Designing a nanobody against Rpo11

The target was DNA-directed RNA polymerase subunit Rpo11 from a Thermoproteota archaeon.

Target sequence: MEIIVKERTENSLLLTFKGIDLGFLYLLARELLENKNVTNAWARKPHFLIDEVEFFIATKEEDPLKIIDEKIKEIQNKFLKLKKDIEKIAKI

Starting nanobody, numbered sequentially along the chain: QVQLQESGGGLVQAGGSLRLSCAASGSISGILIMGWYRQAPGKQRELLASILSFGIILYADSVKDRFTISRDNAKNTVYLQINSLKPEDTAVYYCNSYVLLSSGTIGRYWGQGTQVTVSS

In silico complex, binder last:
Amino acid sequence: MEIIVKERTENSLLLTFKGIDLGFLYLLARELLENKNVTNAWARKPHFLIDEVEFFIATKEEDPLKIIDEKIKEIQNKFLKLKKDIEKIAKI
Amino acid sequence: QVQLQESGGGLVQAGGSLRLSCAASGSISGILIMGWYRQAPGKQRELLASILSFGIILYADSVKDRFTISRDNAKNTVYLQINSLKPEDTAVYYCNSYVLLSSGTIGRYWGQGTQVTVSS
């Protein structure tokens, strides 16, 4: 997976992803929008034949990099908990 | 307190390479984000590369094919390999990190910078 910073300001970040599904980035954008510091977030695929997804986040005051990192870590912890819960069921 | 210390800068001829290092020390419970920025005279500081807490790497479009970021978690150190250097790469290179302090607070810290000068 490759991630390129196309544009960055103090409160916004435009990224291009290669090697990731559009559906995952839609989920990430929706999760980010639950944070009151996030004013805008979206993902789009500019061309369906090109392995490229654009992702945008804008914030009020916080650094968008910090907010993305915190949200992905939160999502990762949820999946780790789900994995442990499924493993308990499989051992019964 | 947390301190970031850059090293590895210097004078190099165009086409050359340098490896920059940034070591974090102090009352650290964890390092979340480490990154490299540069500032040329009269320009704003720009992000070059960053490693997020779970290992996702981002590059600025201008440097993605020439620069490589890596980290050594055991040493709390981030590296920037800068290849095929051009006179336009002349700048002060800064390390930046978001750090989880022993107090439980997240702080953002800058190093003092290391000069990279590329001669033609």
């Amino acid at each position: 997976m490759e991630i390129i910073v196309k544009e960055r300001t103090e409160n916004s970040l435009l990224l291009t992803f290669k090697g990731i599904d559009l559906g995952f980035l839609y989920l990430l954008a929706r999760e980010l929008l639950e944070n009151k510091n996030v004013t805008n977030a979206w993902a789009r695929k500019p061309h369906f034949l090109i392995d490229e997804v654009e992702f945008f986040i804008a914030t009020k005051e916080e650094d968008p990099l910090k907010i993305i990192d915190e949200k992905i870590k939160e999502i990762q912890n949820k999946f780790l908990k789900l994995k442990k819960d499924i493993e308990k069921i499989a051992k019964i | 307190q947390v301190q970031l210390q850059e090293s590895g800068g210097g004078l190099v001829q165009a086409g050359g390479s340098l490896r920059l290092s940034c070591a974090a020390s102090g009352s650290i419970s964890g390092i979340l984000i480490m990154g490299w920025y540069r500032q040329a005279p009269g320009k704003q500081r720009e992000l070059l590369a960053s490693i997020l807490s779970f290992g996702i790497i981002l590059y600025a479009d201008s440097v993605k094919d020439r620069f490589t970021i890596s980290r050594d978690n055991a040493k709390n150190t981030v590296y920037l390999q800068i290849n095929s250097l051009k006179p336009e790469d002349t700048a002060v290179y800064y390390c930046n990190s978001y750090v989880l302090l022993s107090s439980g607070t997240i702080g953002r810290y800058w190093g003092q910078g290391t000069q990279v000068t590329v001669s033609s």

All structures and binding effects described here were predicted by computation, and none was measured.

Step 1 made L52Y/Y59V/R108H in the starting nanobody, the first template. In the binder's CDR2, Leu52 grazed target Leu65 and Asp69, and Tyr59 hydrogen-bonded backbone to backbone with target Ile3 and Val5. In CDR3, Arg108 formed a salt bridge with target Asp63 but lay near the like-charged target Arg8. Against the template, the variant lost heavily on predicted affinity. It could not be placed reliably on the target, so no contacts explained the loss.

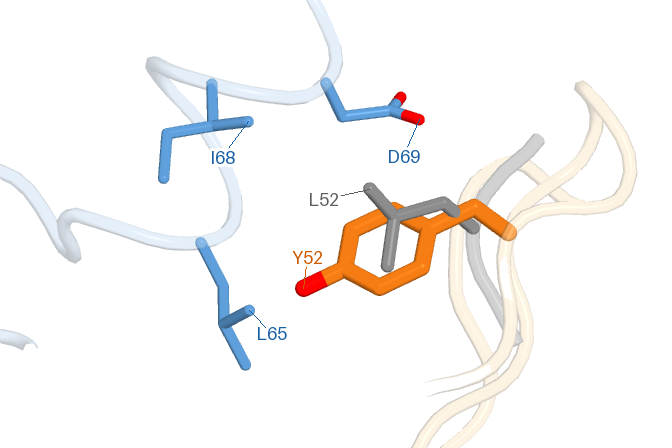
L52Y laid onto the template's pose, with the old side chain gray, the new one orange, and target Leu65, Ile68 and Asp69 blue. Only one of the repeated predictions is pictured each time, with dashes for its possible hydrogen bonds; the description keeps to bonds found in a majority of the models.

Step 2 tried I106T in CDR3, where Ile106 rested against target Lys66. The mutant looked like an improvement in predicted binding and became the template. Thr106 kept that contact, and the binder's framework Tyr37 gained a hydrogen bond to target Arg8. A smaller, polar side chain may have been a better neighbor for the charged lysine.

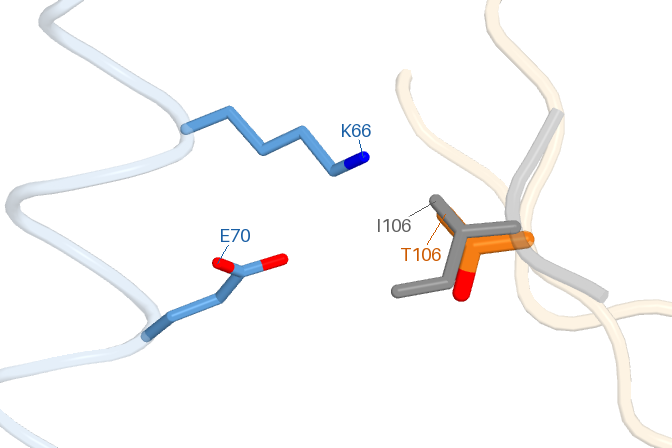
I106T with target Lys66 and Glu70.

Step 3 combined I57Y/Y59V/Y98D. Binder Ile57 brushed target Ile3, Tyr59 paired with that same strand, and Tyr98 in CDR3 hydrogen-bonded to target Asp63 while packing against Asp63 and Lys66. With these mutations, predicted affinity fell sharply. No dependable complex emerged. An aspartate near target Asp63 could have been repelled, though its effect was not isolated.

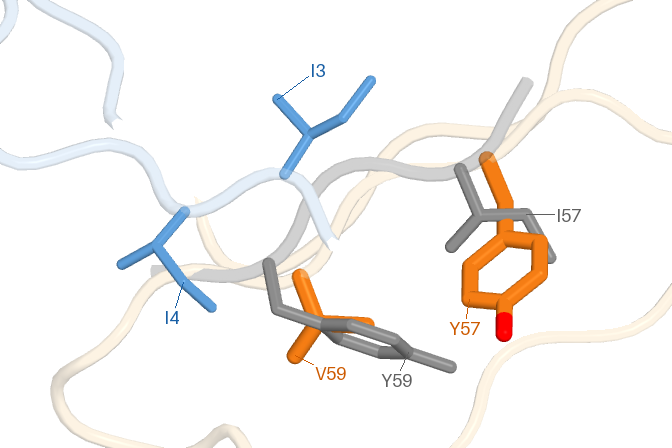
Y59V and I57Y laid onto the template's pose, with target Ile3 and Ile4.

Step 4 made Y98R alone, replacing the ring that lay against target Asp63 and Lys66. The predicted verdict was a severe impairment, and the binding geometry was left uncertain. Arginine might in principle have paired with Asp63, but apparently it could not stand in for tyrosine's combination of flat packing surface and hydroxyl.

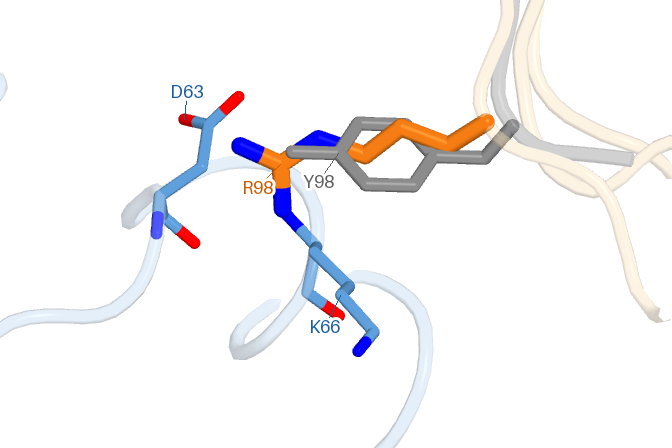
Y98R laid onto the template's pose, with target Asp63 and Lys66.

Step 5 changed CDR2 with S53N/F54D/L58M. Ser53 hydrogen-bonded to target Asp69, Phe54 covered Ile72, Lys73 and Gln76 on the target helix, and Leu58 nestled among target Ile3, Val5, Leu15 and Leu65. The variant lost badly to the template on computed affinity and had no convincing placement. Putting a charge against hydrophobic Ile72 was one plausible cost, but any of the mutations could have contributed.

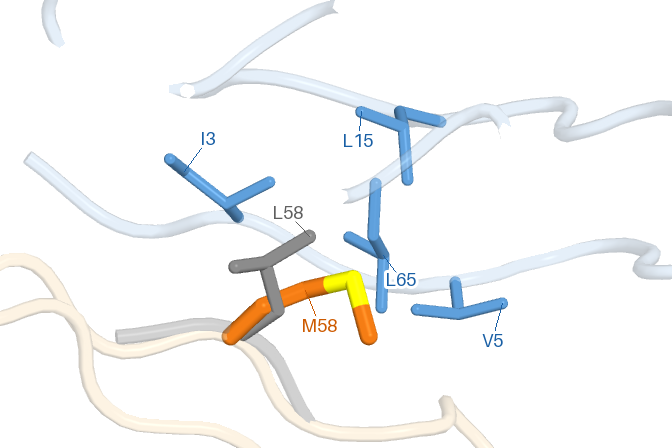
L58M laid onto the template's pose, with target Ile3, Val5, Leu15 and Leu65.

Step 6 introduced I57Y/Y59F/R108K. Binder Ile57 and Tyr59 lay along the target strand carrying Ile3, and Arg108 bridged to target Asp63. In the prediction, this mutant looked like a long step backward. Its contacts could not be trusted, so the cause stayed open. The mutations at 59 and 108 were chemically conservative, but that alone did not clear them.

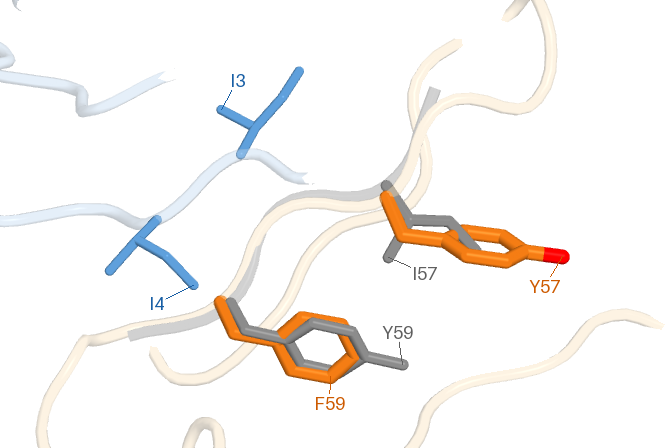
Y59F and I57Y with target Ile3 and Ile4.

Step 7 tested L32Y/I57T/T106I. Leu32 in CDR1 skimmed target Asp69 and Lys73, Ile57 lightly met target Ile3, and Thr106 leaned on target Lys66. So modified, the binder dropped steeply in expected affinity and had no well-defined bound position. Restoring Ile106 undid an earlier gain, but the starting design had docked with that residue, so the other mutations probably contributed.

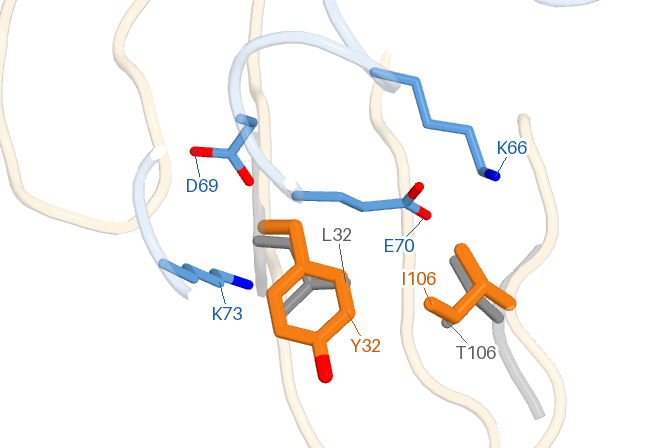
L32Y and T106I with target Lys66, Asp69, Glu70 and Lys73.

Step 8 paired L32K/R108Q. Binder Leu32 had only marginal contact with target Asp69 and Lys73, while Arg108 sat near both the negative Asp63 and the positive Arg8 of the target. The computed result was a probable improvement, and both mutations joined the template. Lys32 grazed target Asp69 and Glu70, Gln108 just reached Asp63, and binder Asp61 gained packing against target Lys6. Relief of repulsion from Arg8 may have outweighed the lost salt bridge, or lysine may have suited its acidic neighbors. The step did not separate these ideas.

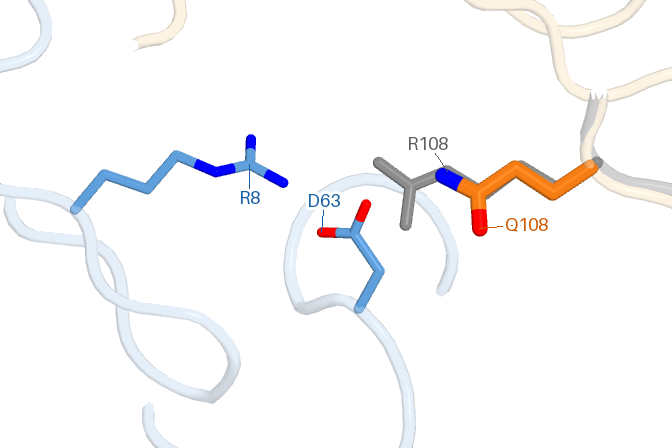
R108Q with target Arg8 and Asp63.

Step 9 made F54Y/I57G/Y59K. Binder Phe54 lay on target Ile72, Lys73 and Gln76, while Ile57 and Tyr59 ran beside target Ile3. Against the template, the variant lost on modelled affinity. Tyr54 kept Ile72 and Gln76 but gave up Lys73, and Gly57 still brushed Ile3. Lys59 retained the bonds to target Ile3 and Val5, which involve only backbone atoms. Reduced packing or a floppier strand at the glycine could have accounted for the loss.

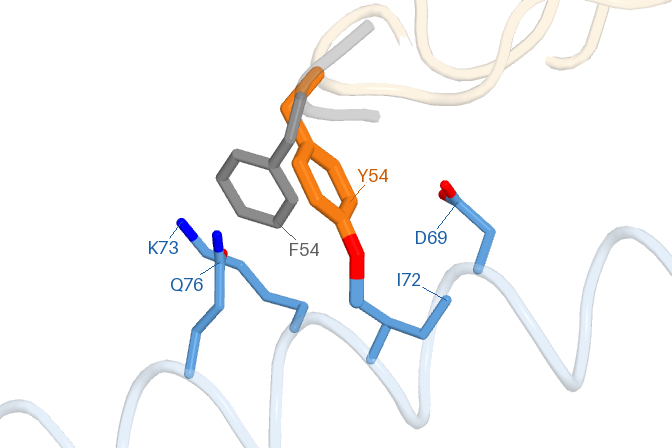
F54Y with target Asp69, Ile72, Lys73 and Gln76.

Step 10 applied Y98E to the tyrosine contacting target Asp63 and Lys66. The mutant looked like a major setback for predicted binding, with no credible docked arrangement. Since arginine had also fared poorly here, loss of the tyrosine was a simpler explanation than the sign of the new charge.

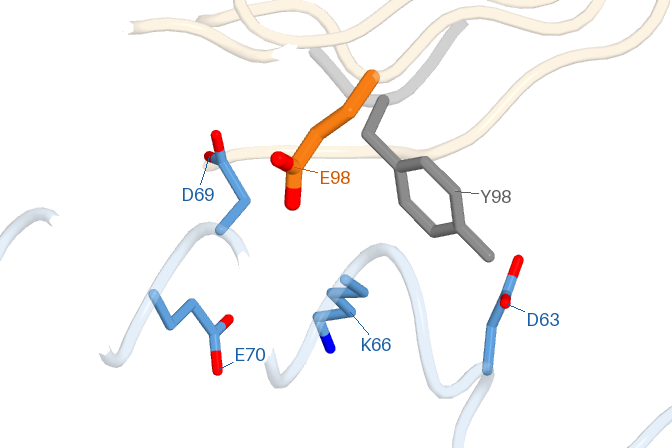
Y98E laid onto the template's pose, with target Asp63, Lys66, Asp69 and Glu70.

Step 11 tried K32R/Y59E. Binder Lys32 sat at the fringe of target Asp69 and Glu70, and Tyr59 paired with target Ile3 and Val5. Through these changes, predicted affinity held about steady, and the template was kept. Both new residues preserved the old contacts, and binder Lys64 gained a salt bridge to target Glu2 without evident net benefit. Position 59 seemed to work mainly through its backbone.

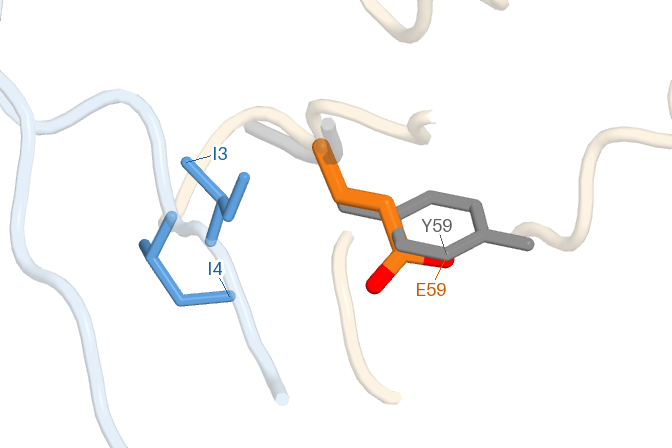
Y59E with target Ile3 and Ile4.

Step 12 placed S102R in CDR3, where Ser102 had no lasting contact with the target. The prediction was a probable wash, and the mutation was not adopted. Arg102 found no stable partner either, which likely explained why so large a chemical change mattered so little.

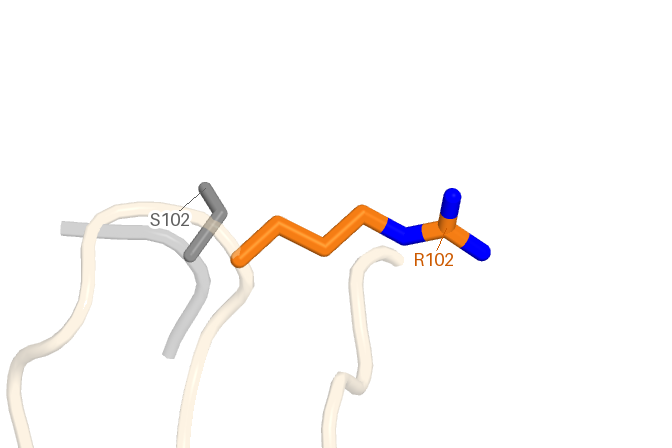
S102R, with no target residue near enough to draw.

Step 13 put G30E in CDR1, where Gly30 made no persistent target contact. The variant roughly tied with the template on computed affinity and was set aside. Glu30 did form a salt bridge with target Lys73. Charge pairs at the edge of an interface often return little more than it costs to shed water and order the side chains, and that may have applied here.

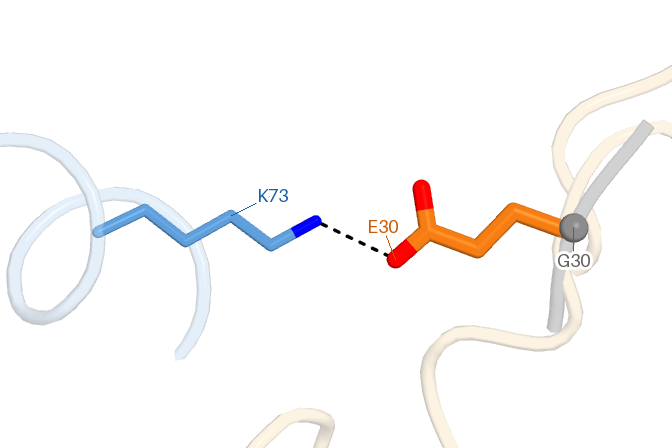
G30E with target Lys73.

Step 14 combined L52F/Y98I. Binder Leu52 by now packed against target Asp69, and Tyr98 still engaged target Asp63 and Lys66. The mutant looked far weaker in the prediction, and its position on the target was unresolved. Isoleucine lacked tyrosine's ring and hydroxyl, and phenylalanine may have crowded the helix, but the costs could not be apportioned.

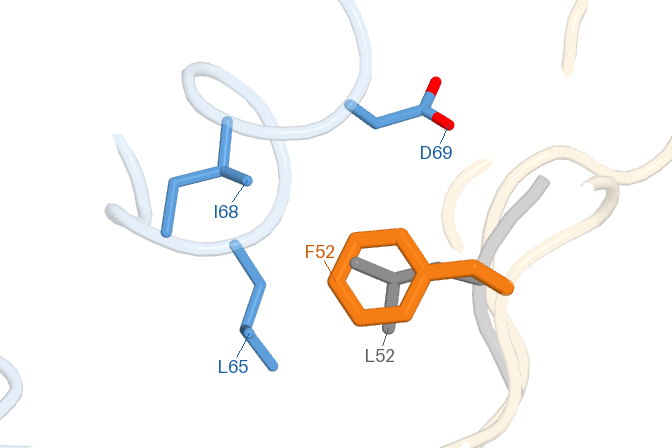
L52F with target Leu65, Ile68 and Asp69.

Step 15 made I57T/V99A. Binder Ile57 made glancing contact with target Ile3, and Val99 in CDR3 had no regular target partner. With this pair, expected affinity fell. Thr57 still grazed Ile3 and Ala99 stayed out of contact, so the interface offered no explanation. Val99 may have helped support the shape of its loop.

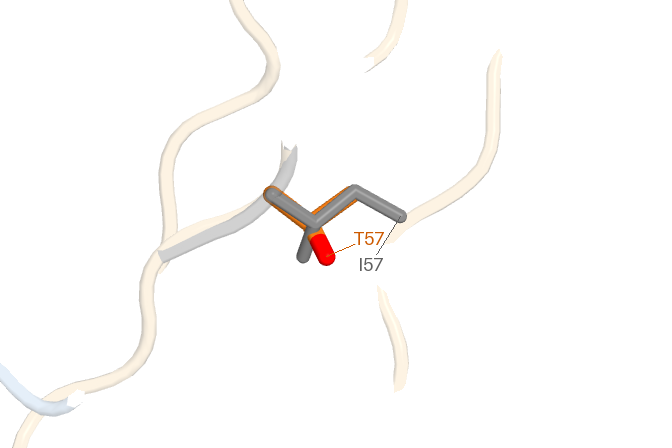
I57T, with no target residue near enough to draw.

Step 16 tested I33L/S53A/Y98H. Ile33 in CDR1 pressed against target Asp69, Ser53 hydrogen-bonded to the same residue, and Tyr98 met target Asp63 and Lys66. The computed verdict was a large impairment, without a trustworthy complex. Removing the serine hydroxyl and replacing the tyrosine were both plausible causes, though neither was tested separately in this step.

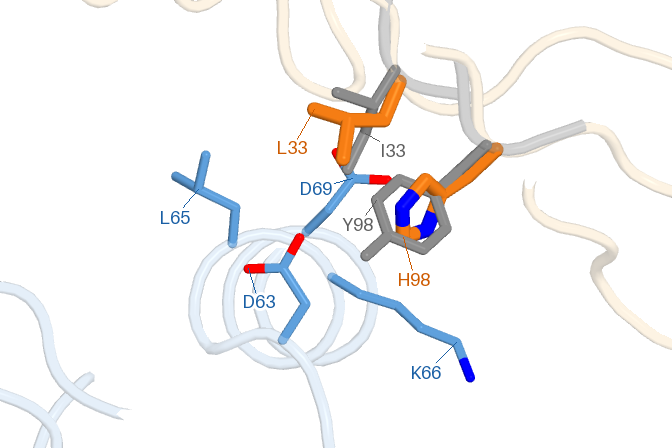
I33L and Y98H with target Asp63, Leu65, Lys66 and Asp69.

Step 17 introduced L52N/F54Q. Both binder residues lay on the target helix, Leu52 at Asp69 and Phe54 at Ile72, Lys73 and Gln76. The variant lost to the template by a wide margin on predicted affinity and found no clear binding mode. Exchanging both hydrophobic side chains for amides, which are costly to take out of water, probably weakened this packing surface.

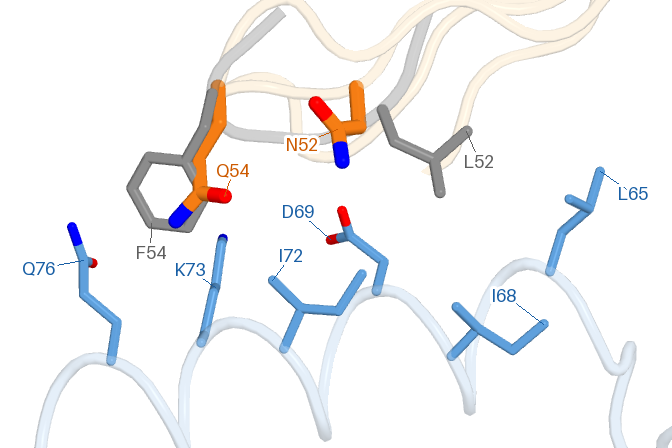
F54Q and L52N laid onto the template's pose, with target Leu65, Ile68, Asp69, Ile72, Lys73 and Gln76.

Step 18 brought together G30E/F54L/I57T. Binder Gly30 had no settled partner, Phe54 covered target Ile72, Lys73 and Gln76, and Ile57 skimmed target Ile3. The mutant looked like an improvement in modelled binding and became the template. Glu30 bridged to Lys73, Leu54 packed against Ile72 and Gln76, Thr57 still skimmed Ile3, and binder Leu52 gained packing against target Leu65. G30E alone had been neutral and I57T had appeared only in losing variants, which pointed to F54L or to the combination. Perhaps leucine covered Ile72 while leaving Lys73 freer to pair with the glutamate, but F54L was never tried alone.

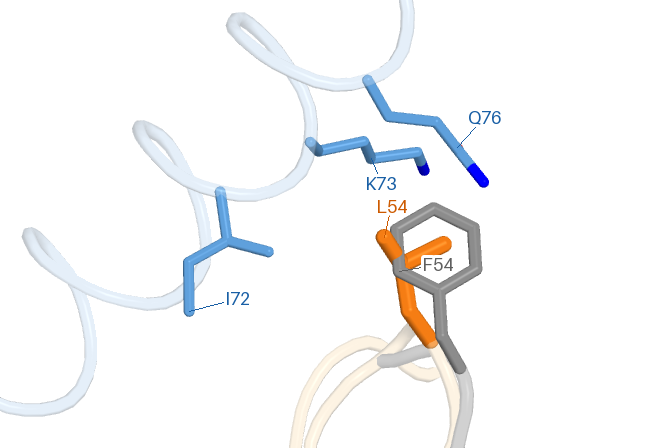
F54L with target Ile72, Lys73 and Gln76.

Step 19 made L54G/L58Y. Binder Leu54 rested on target Ile72 and Gln76, and Leu58 sat among target Ile3, Val5, Leu15 and Leu65. With these mutations, predicted affinity fell steeply, and no reliable bound structure resulted. Glycine removed a packing side chain, and tyrosine may have been too large and polar for the hydrophobic cluster.

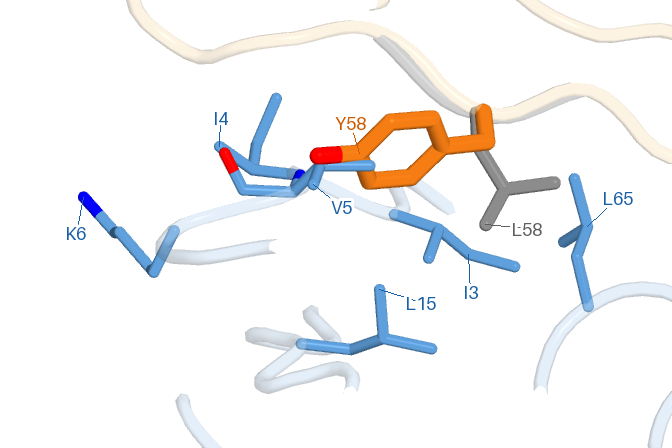
L58Y laid onto the template's pose, with target Ile3, Ile4, Val5, Lys6, Leu15 and Leu65.

The best design was the template from step 18, carrying G30E/L32K/F54L/I57T/I106T/R108Q. It was predicted to bind far better than the starting nanobody, and its interface was modelled with confidence.

Final sequence: QVQLQESGGGLVQAGGSLRLSCAASGSISEIKIMGWYRQAPGKQRELLASILSLGITLYADSVKDRFTISRDNAKNTVYLQINSLKPEDTAVYYCNSYVLLSSGTTGQYWGQGTQVTVSS

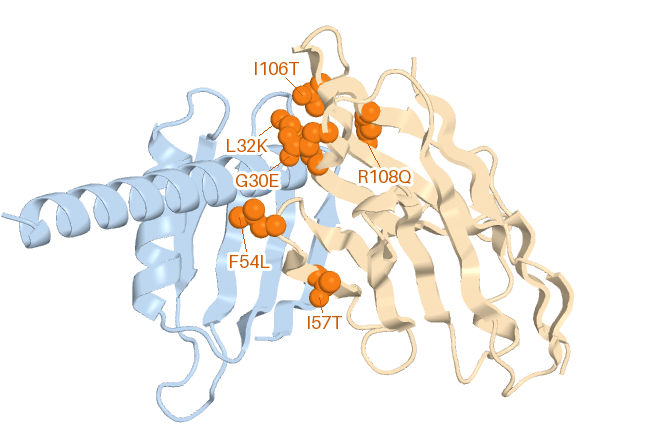
The whole final complex, with the target pale blue, the binder pale orange and the side chains that differ from the start as orange spheres.

Taken together, the predictions favored a binder that gripped both a strand and a helix of Rpo11. Along the strand, binder position 59 paired its backbone with target Ile3 and Val5, and did so as tyrosine, lysine or glutamate. The framework helped, with Asp61 bridging to target Lys6, Asp61 and Lys64 against target Ile4, and Tyr37 and Leu47 at target Arg8. Between strand and helix, binder Leu58 occupied the hydrophobic cluster.

On the helix, the predictions favored medium-sized hydrophobic side chains at binder Ile33, Leu52, Leu54 and Ile56, with Ser53 hydrogen-bonding to target Asp69. Tyrosine at 98, against target Asp63 and Lys66, was the clearest requirement, since every variant that replaced it fared far worse, including both single mutants. Around this core, polar residues were favored. Thr106 beside target Lys66 helped by itself, whereas Glu30 near target Lys73, Lys32 near target Asp69 and Glu70, and neutral Gln108 were part of gains only in combinations.

The predictions argued against replacing Tyr98 and, less directly because the mutations came in groups, against aromatic or polar residues at 52, aspartate, glutamine or glycine at 54, substitutes for Leu58, and valine at 59. They favored preserving the packing and hydrogen bonds of the core, since a new salt bridge alone was not enough to raise predicted affinity.